Nanobody binders to the ribosome maturation factor RimP

A tyrosine on a helix is the landmark of this site on RimP from Cyclonatronum, the only aromatic residue in a surface that also takes in acidic loops and stretches of strand. The binder is a nanobody (VHH) of 115 residues.

Target sequence: MLQKDSQLDEIRSLITRNLTREDVFLVDLELKSSSGAPSLSVYIESDSGGIKLDDCALISRQVQTVIEAHEVLGDRFTLNVSSPGLDRPLKLQRQYYLNIGRKARVKHQAETEKGPEVVVTEGQLKQVDDDHIILQMQKKEAVIRFGHIIETKIIPSF

Starting nanobody: QVQLQESGGGLVQPGGSLRLSCAASGSTISLYIMGWYRQPPGKQREWVATILPDGETRYADSVKGRFAISRDNAKNTVYLQMNDLKPEDTAVYYCNAYLAGKPSWGQGTQVTVSS

Here is the predicted structure of the unmutated complex.
Amino acid sequence: MLQKDSQLDEIRSLITRNLTREDVFLVDLELKSSSGAPSLSVYIESDSGGIKLDDCALISRQVQTVIEAHEVLGDRFTLNVSSPGLDRPLKLQRQYYLNIGRKARVKHQAETEKGPEVVVTEGQLKQVDDDHIILQMQKKEAVIRFGHIIETKIIPSF
Amino acid sequence: QVQLQESGGGLVQPGGSLRLSCAASGSTISLYIMGWYRQPPGKQREWVATILPDGETRYADSVKGRFAISRDNAKNTVYLQMNDLKPEDTAVYYCNAYLAGKPSWGQGTQVTVSS
């Protein structure tokens, strides 16, 4: 019952190998190992948008069984399976595709002839490629390489 | 893997309308994020419209209010209704399907808007 990177990597691998739906993927894990039983939060997403409650329940049972079988958290732990929600930053390229057409706020390193500079760019996410995204701003586009992105948040539209 | 075939392109006068179709085969599209992109002459491909599996639609600002994307899962087909066409809408239009981290593209259909 450790909060080490190797333990989380093992749990991530176990979960990923045991997600059977091709449109569902693991976004992130959080493990709290305070004074009580460990608490594992599992964030999943679907290419089709929105994970239904029944899907979360099914996946939760599958994850519970796999974690117990490999004894990576012992026999007592709490498990929460959910989608990440809008307030969490995007972590995976696969999440960007779901958000094409939405407004995004991107904190990133911008390369100039004068050196690197951290900037925030807001725009409509219009393109997601293997190594970059394109944001549409009012009068111009911003091309931002994934390797330069520090944080991306989707701005809710009301 | 899904195969995509666009149709419905052609020559149209400014202010005219066209309806593009994208027929899918090899897989049902019900779980796919479907979209239309276009490549104007001498320019990079640009996003036009997206429709999610739940029916939510999104549009580039340049086409909002003039274009409408729709899907018919029973016919395994996606449409782009283009109204009030302008010369700047001239491009090769591509259908796109996305599932499981893998995009698929059609071959494109030419739309030309000129007087």

Residues are numbered sequentially along each chain, with no antibody scheme, which makes that tyrosine target Tyr97. Each step makes substitutions in the parent, the best design so far. All structures and effects here come from computational prediction, and none has been confirmed by experiment.

The first step is Leu31Lys in CDR1: predicted binding improves over the starting design. The leucine grazes target Asp23, and the lysine only grazes target Ser48, so the contacts do not explain the gain. A positive charge may suit the acidic loops nearby. Lys31 is kept.

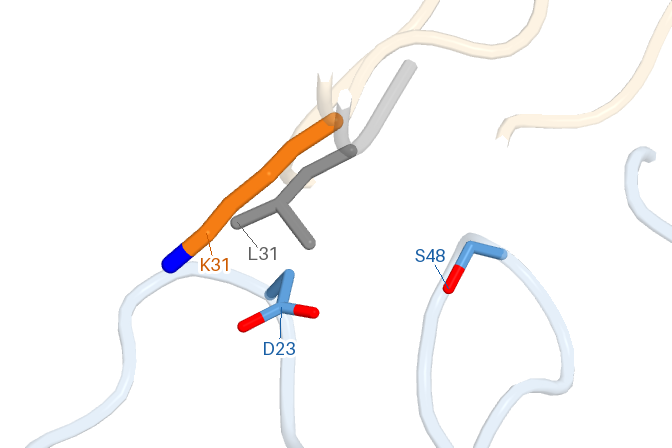
Leu31Lys, with the old side chain in gray, the new one in orange, and target Asp23 and Ser48 in blue. In every panel, a dashed line is a polar contact in that particular model; the description keeps to bonds found in a majority of the models.

Think of Leu99Arg with Gly101Tyr, both in CDR3, as a downgrade to predicted binding. Arg99 keeps the leucine's contact with target Asp23 and adds a salt bridge to it. Where the glycine brushes target Asp47 and Arg94, Tyr101 hydrogen-bonds through its backbone to Asp47 and rests against Arg94. Binder Tyr37 also gains a hydrogen bond to target Tyr97. These added contacts do not account for the loss, and the parent stays.

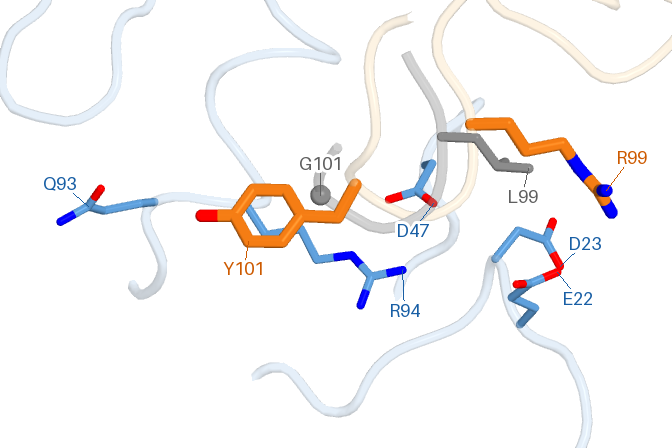
Leu99Arg and Gly101Tyr with target Asp23, Asp47 and Arg94.

The Tyr98Val variant, changed in CDR3, is predicted to bind more tightly than the parent. The binder's tyrosine lies against target Asp47 and Tyr97, while valine keeps only the Tyr97 contact. A compact hydrophobic side chain plausibly fits beside the target's ring more easily than another ring does. Val98 is carried forward.

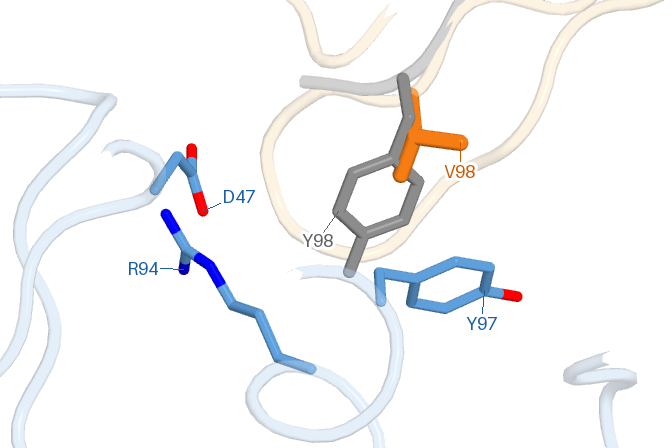
Tyr98Val with target Asp47, Arg94 and Tyr97.

Pro53Trp in CDR2 seems to hurt modelled binding. Proline sits against target Ser48. Tryptophan spreads over target Ser48, Gly49 and Gly50 and hydrogen-bonds to the backbone of Ser48 and Gly49. Elsewhere, binder Leu52 meets target Leu98, while binder Lys31 loses touch with target Asp23. Proline's rigidity or small size may be worth more than the added surface, and it is retained.

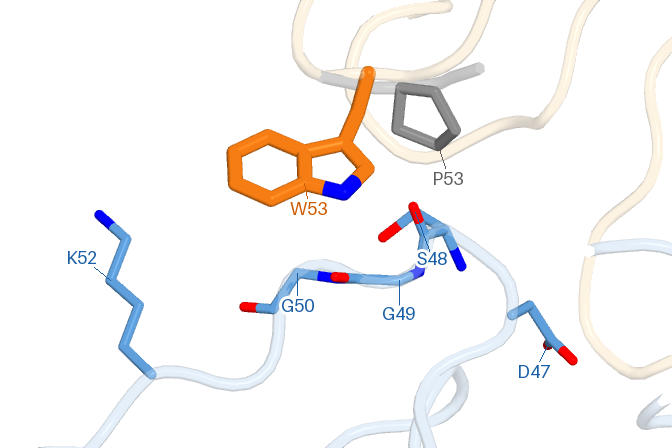
Pro53Trp with target Ser48, Gly49 and Gly50.

Glu56Arg in CDR2 with Ala100Gln in CDR3: essentially no change in predicted binding. Glu56 is at the edge of contact with target Arg102, and Arg56 puts a like charge beside it. Gln100 keeps the alanine's backbone hydrogen bond to target Asp47, adds a bond to the backbone of target Glu22 and leans on target Arg94. A penalty and a gain may cancel, though this step cannot separate them. Neither substitution is taken up.

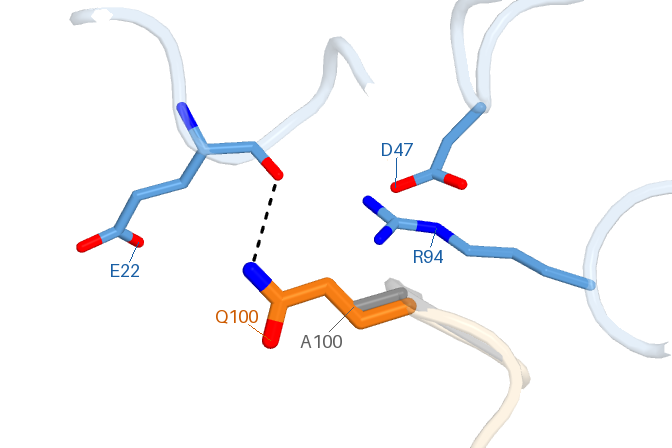
Ala100Gln with target Glu22, Asp47 and Arg94.

Val98Phe with Leu99Asp, both in CDR3: predicted binding deteriorates sharply versus the parent. Beforehand, Val98 contacts target Tyr97 and Leu99 skims target Glu22 and Asp47. The variant cannot be placed reliably on the target, so its contacts are unknown. A ring restored at 98 and a carboxylate facing acidic residues are both plausible causes. The pair is dropped.

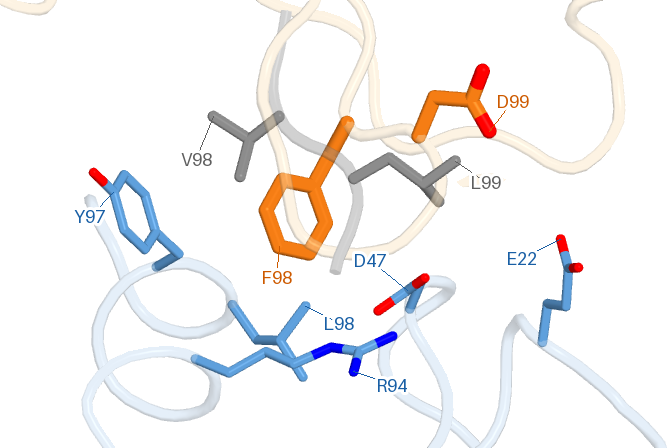
Val98Phe and Leu99Asp with target Glu22, Asp47 and Tyr97.

Think of Gly101Arg in CDR3 as a large downgrade to expected binding. The glycine lightly touches target Arg94 and Tyr97. Arginine makes a backbone hydrogen bond to Tyr97, but binder Ala100 loses its backbone bond to target Asp47, and binder Lys31 comes off target Asp23. A side chain here may force the loop out of shape. The parent keeps its glycine.

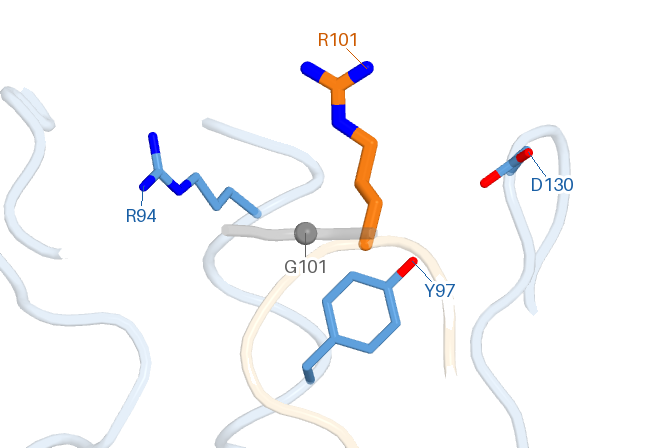
Gly101Arg with target Arg94, Tyr97 and Asp130.

The variant with Asp54Gln in CDR2 and Leu99Phe in CDR3 is computed to bind more tightly than the parent. Position 54 only grazes target Ser48, before and after. Phe99 settles against target Glu22 and Asp23, where leucine makes glancing contact with Glu22 and Asp47. The ring is the more visible change, but this step isolates neither substitution. Both join the parent.

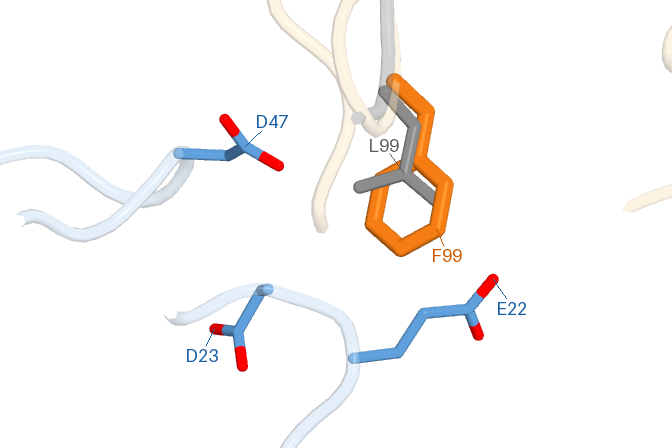
Leu99Phe with target Glu22, Asp23 and Asp47.

Gly101Ile seems to hurt predicted binding severely. The glycine's faint contacts with target Arg94 and Tyr97 give way to a complex with no dependable arrangement. Since a hydrophobic residue fares badly here just as a charged one does, CDR3 probably needs glycine's small size or backbone freedom. The parent is unchanged.

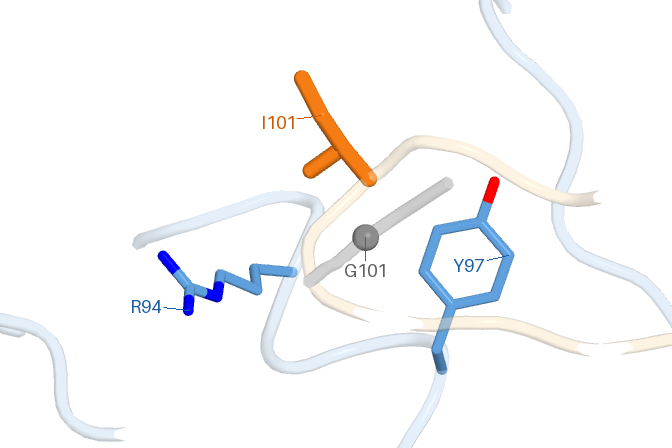
Gly101Ile with target Arg94 and Tyr97.

Ala100Pro with Gly101Asn, in CDR3: a worse binder, by prediction. Pro100 contacts target Arg94 but has no amide hydrogen, and the backbone bond to target Asp47 disappears. Asn101 presses on target Arg94 and Tyr97, which glycine hardly reaches. New contacts elsewhere, including a salt bridge from binder Lys31 to target Glu22, do not compensate. Either substitution could be responsible, and both are discarded.

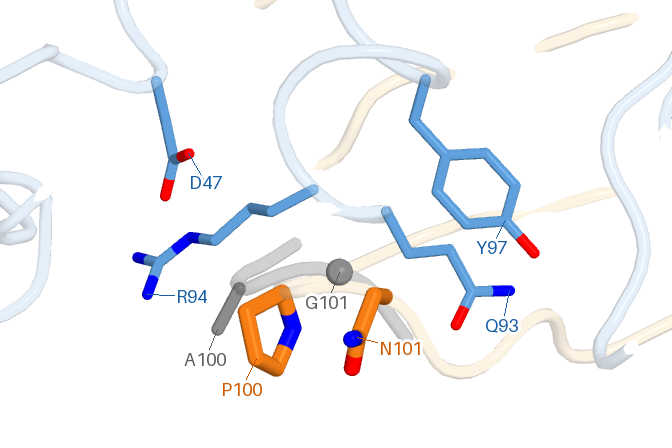
Ala100Pro and Gly101Asn with target Asp47, Arg94 and Tyr97.

Phe99Asn in CDR3: predicted binding holds about steady versus the parent. The ring's packing against target Glu22 and Asp23 is lost, and asparagine finds no lasting contact. That packing therefore looks dispensable, which cautions against crediting the earlier gain to it. Phe99 stays.

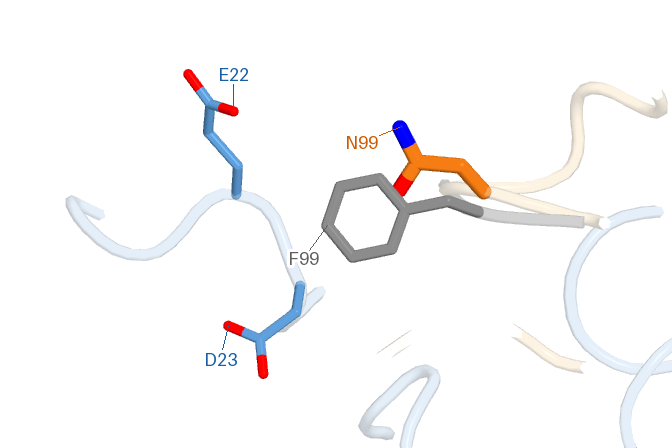
Phe99Asn with target Glu22 and Asp23.

Think of Gln54Glu in CDR2 as roughly neutral for modelled binding. Glutamate sits more fully against target Ser48 than glutamine does, while binder Lys31 comes near the like charge of target Arg21. Charge at position 54 appears to matter little, and the parent keeps Gln54.

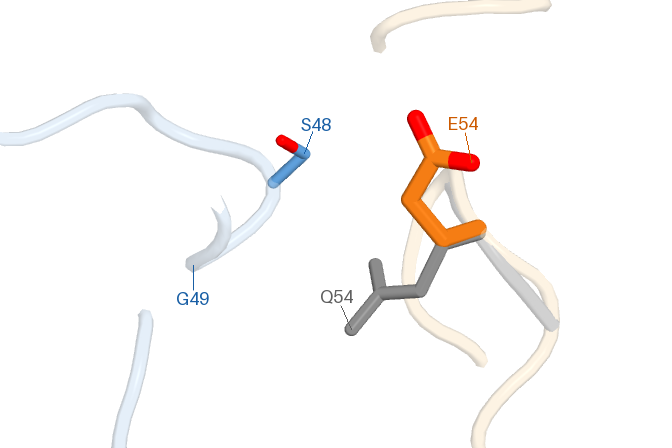
Gln54Glu with target Ser48 and Gly49.

The Ile33Val variant, changed in CDR1, is expected to bind about as tightly as the parent. Isoleucine rests on target Tyr97 and Leu98, whereas the shorter valine just reaches them and Asp47. The patch apparently tolerates a looser hydrophobic fit. Ile33 remains.

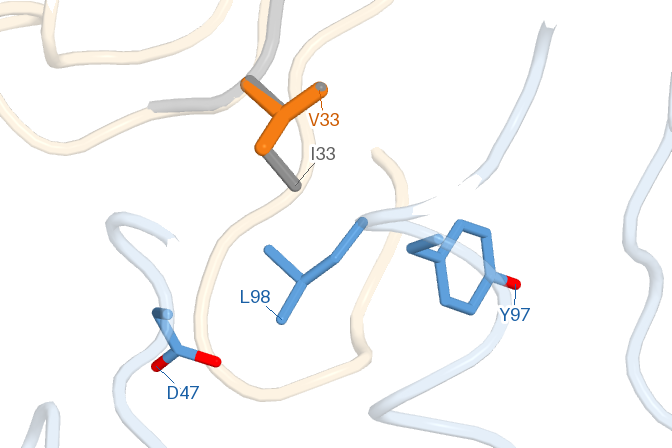
Ile33Val with target Asp47, Tyr97 and Leu98.

Arg58Lys in CDR2 seems to hurt computed binding. Arginine hydrogen-bonds to the backbone of target Leu98 and Ile100 and lies along target Gly101 and Arg102. Lysine loses those bonds, keeping only the contact with target Gly101 and the like charge near Arg102. As the charge is unchanged, the guanidinium group's reach and hydrogen bonding are probably what count. Arg58 is retained.

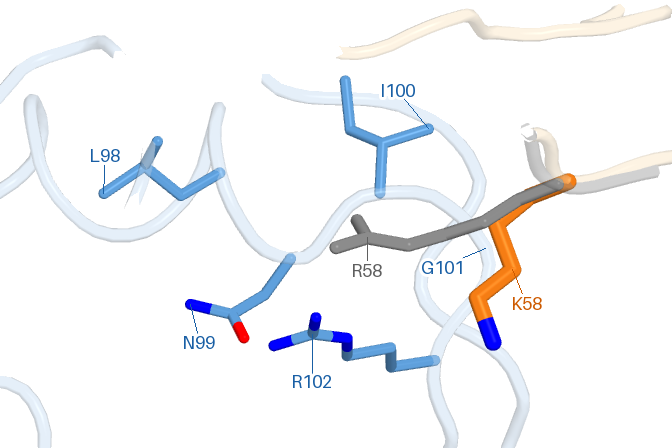
Arg58Lys with target Leu98, Ile100, Gly101 and Arg102.

Thr57Ile in CDR2 with Ala100Gln in CDR3: a better predicted binder. Position 57 has no persistent target contact with either residue. Gln100 preserves the backbone bond to target Asp47, hydrogen-bonds to the backbone of target Glu22 and lies against Glu22 and Arg94. Binder Phe99 also gains contact with Asp47. The contacts point to the glutamine, but it gives no net gain alongside Glu56Arg, and Ile57 could act indirectly. Both substitutions are kept.

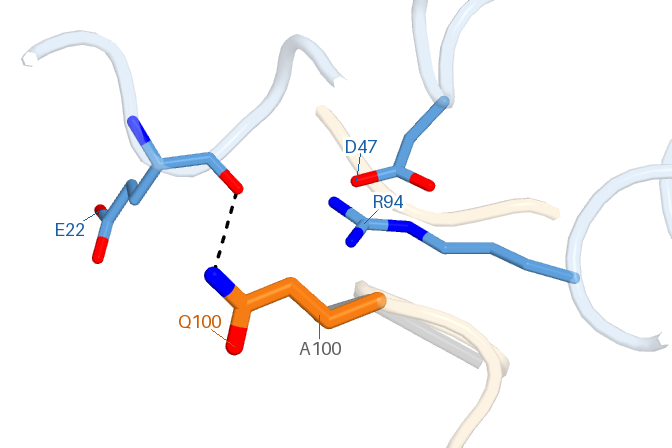
Ala100Gln beside target Glu22, Asp47 and Arg94.

The best design overall carries Leu31Lys, Asp54Gln, Thr57Ile, Tyr98Val, Leu99Phe and Ala100Gln. It is predicted to bind far better than the starting nanobody, and its interface is modelled with confidence.

Final nanobody: QVQLQESGGGLVQPGGSLRLSCAASGSTISKYIMGWYRQPPGKQREWVATILPQGEIRYADSVKGRFAISRDNAKNTVYLQMNDLKPEDTAVYYCNAVFQGKPSWGQGTQVTVSS

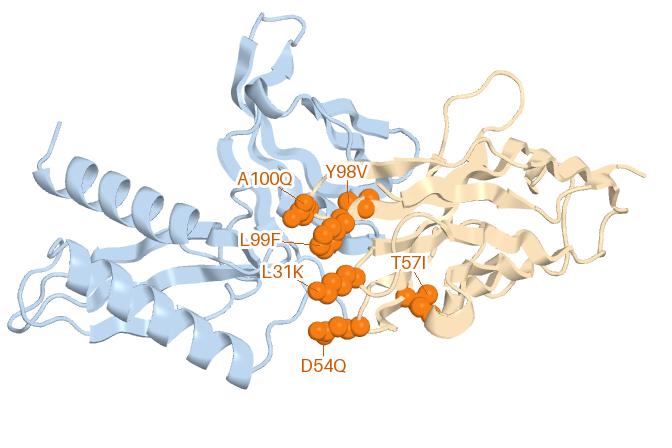
The final complex, with the target in pale blue, the binder in pale orange and the side chains that differ from the start as orange spheres.

The predictions favor a binder that combines modest hydrophobic side chains around target Tyr97 with hydrogen bonds to the target's backbone. On the binder, that means valine at 98, isoleucine or valine at 33, and arginine at 58 to bond with target Leu98 and Ile100. Position 100 does best keeping its backbone bond to target Asp47, and glutamine there also reaches target Glu22. Glycine is favored at binder position 101 and proline at 53. Lysine is preferred to leucine at 31, while 54 and 99 allow some variety. In the final model, framework Trp47 covers target Ile100, Gly101 and Lys126, and binder Arg45 and Glu56 form salt bridges with target Asp129 and Arg102 respectively, though no step tests these alone.

The predictions disfavor replacing binder Gly101, an aromatic ring at 98, tryptophan at 53 and lysine at 58. Aspartate or arginine at 99 and proline at 100 are suspect, but appear only in paired substitutions. Extra contacts alone are a poor guide on this surface, since several variants gain them and still lose predicted binding.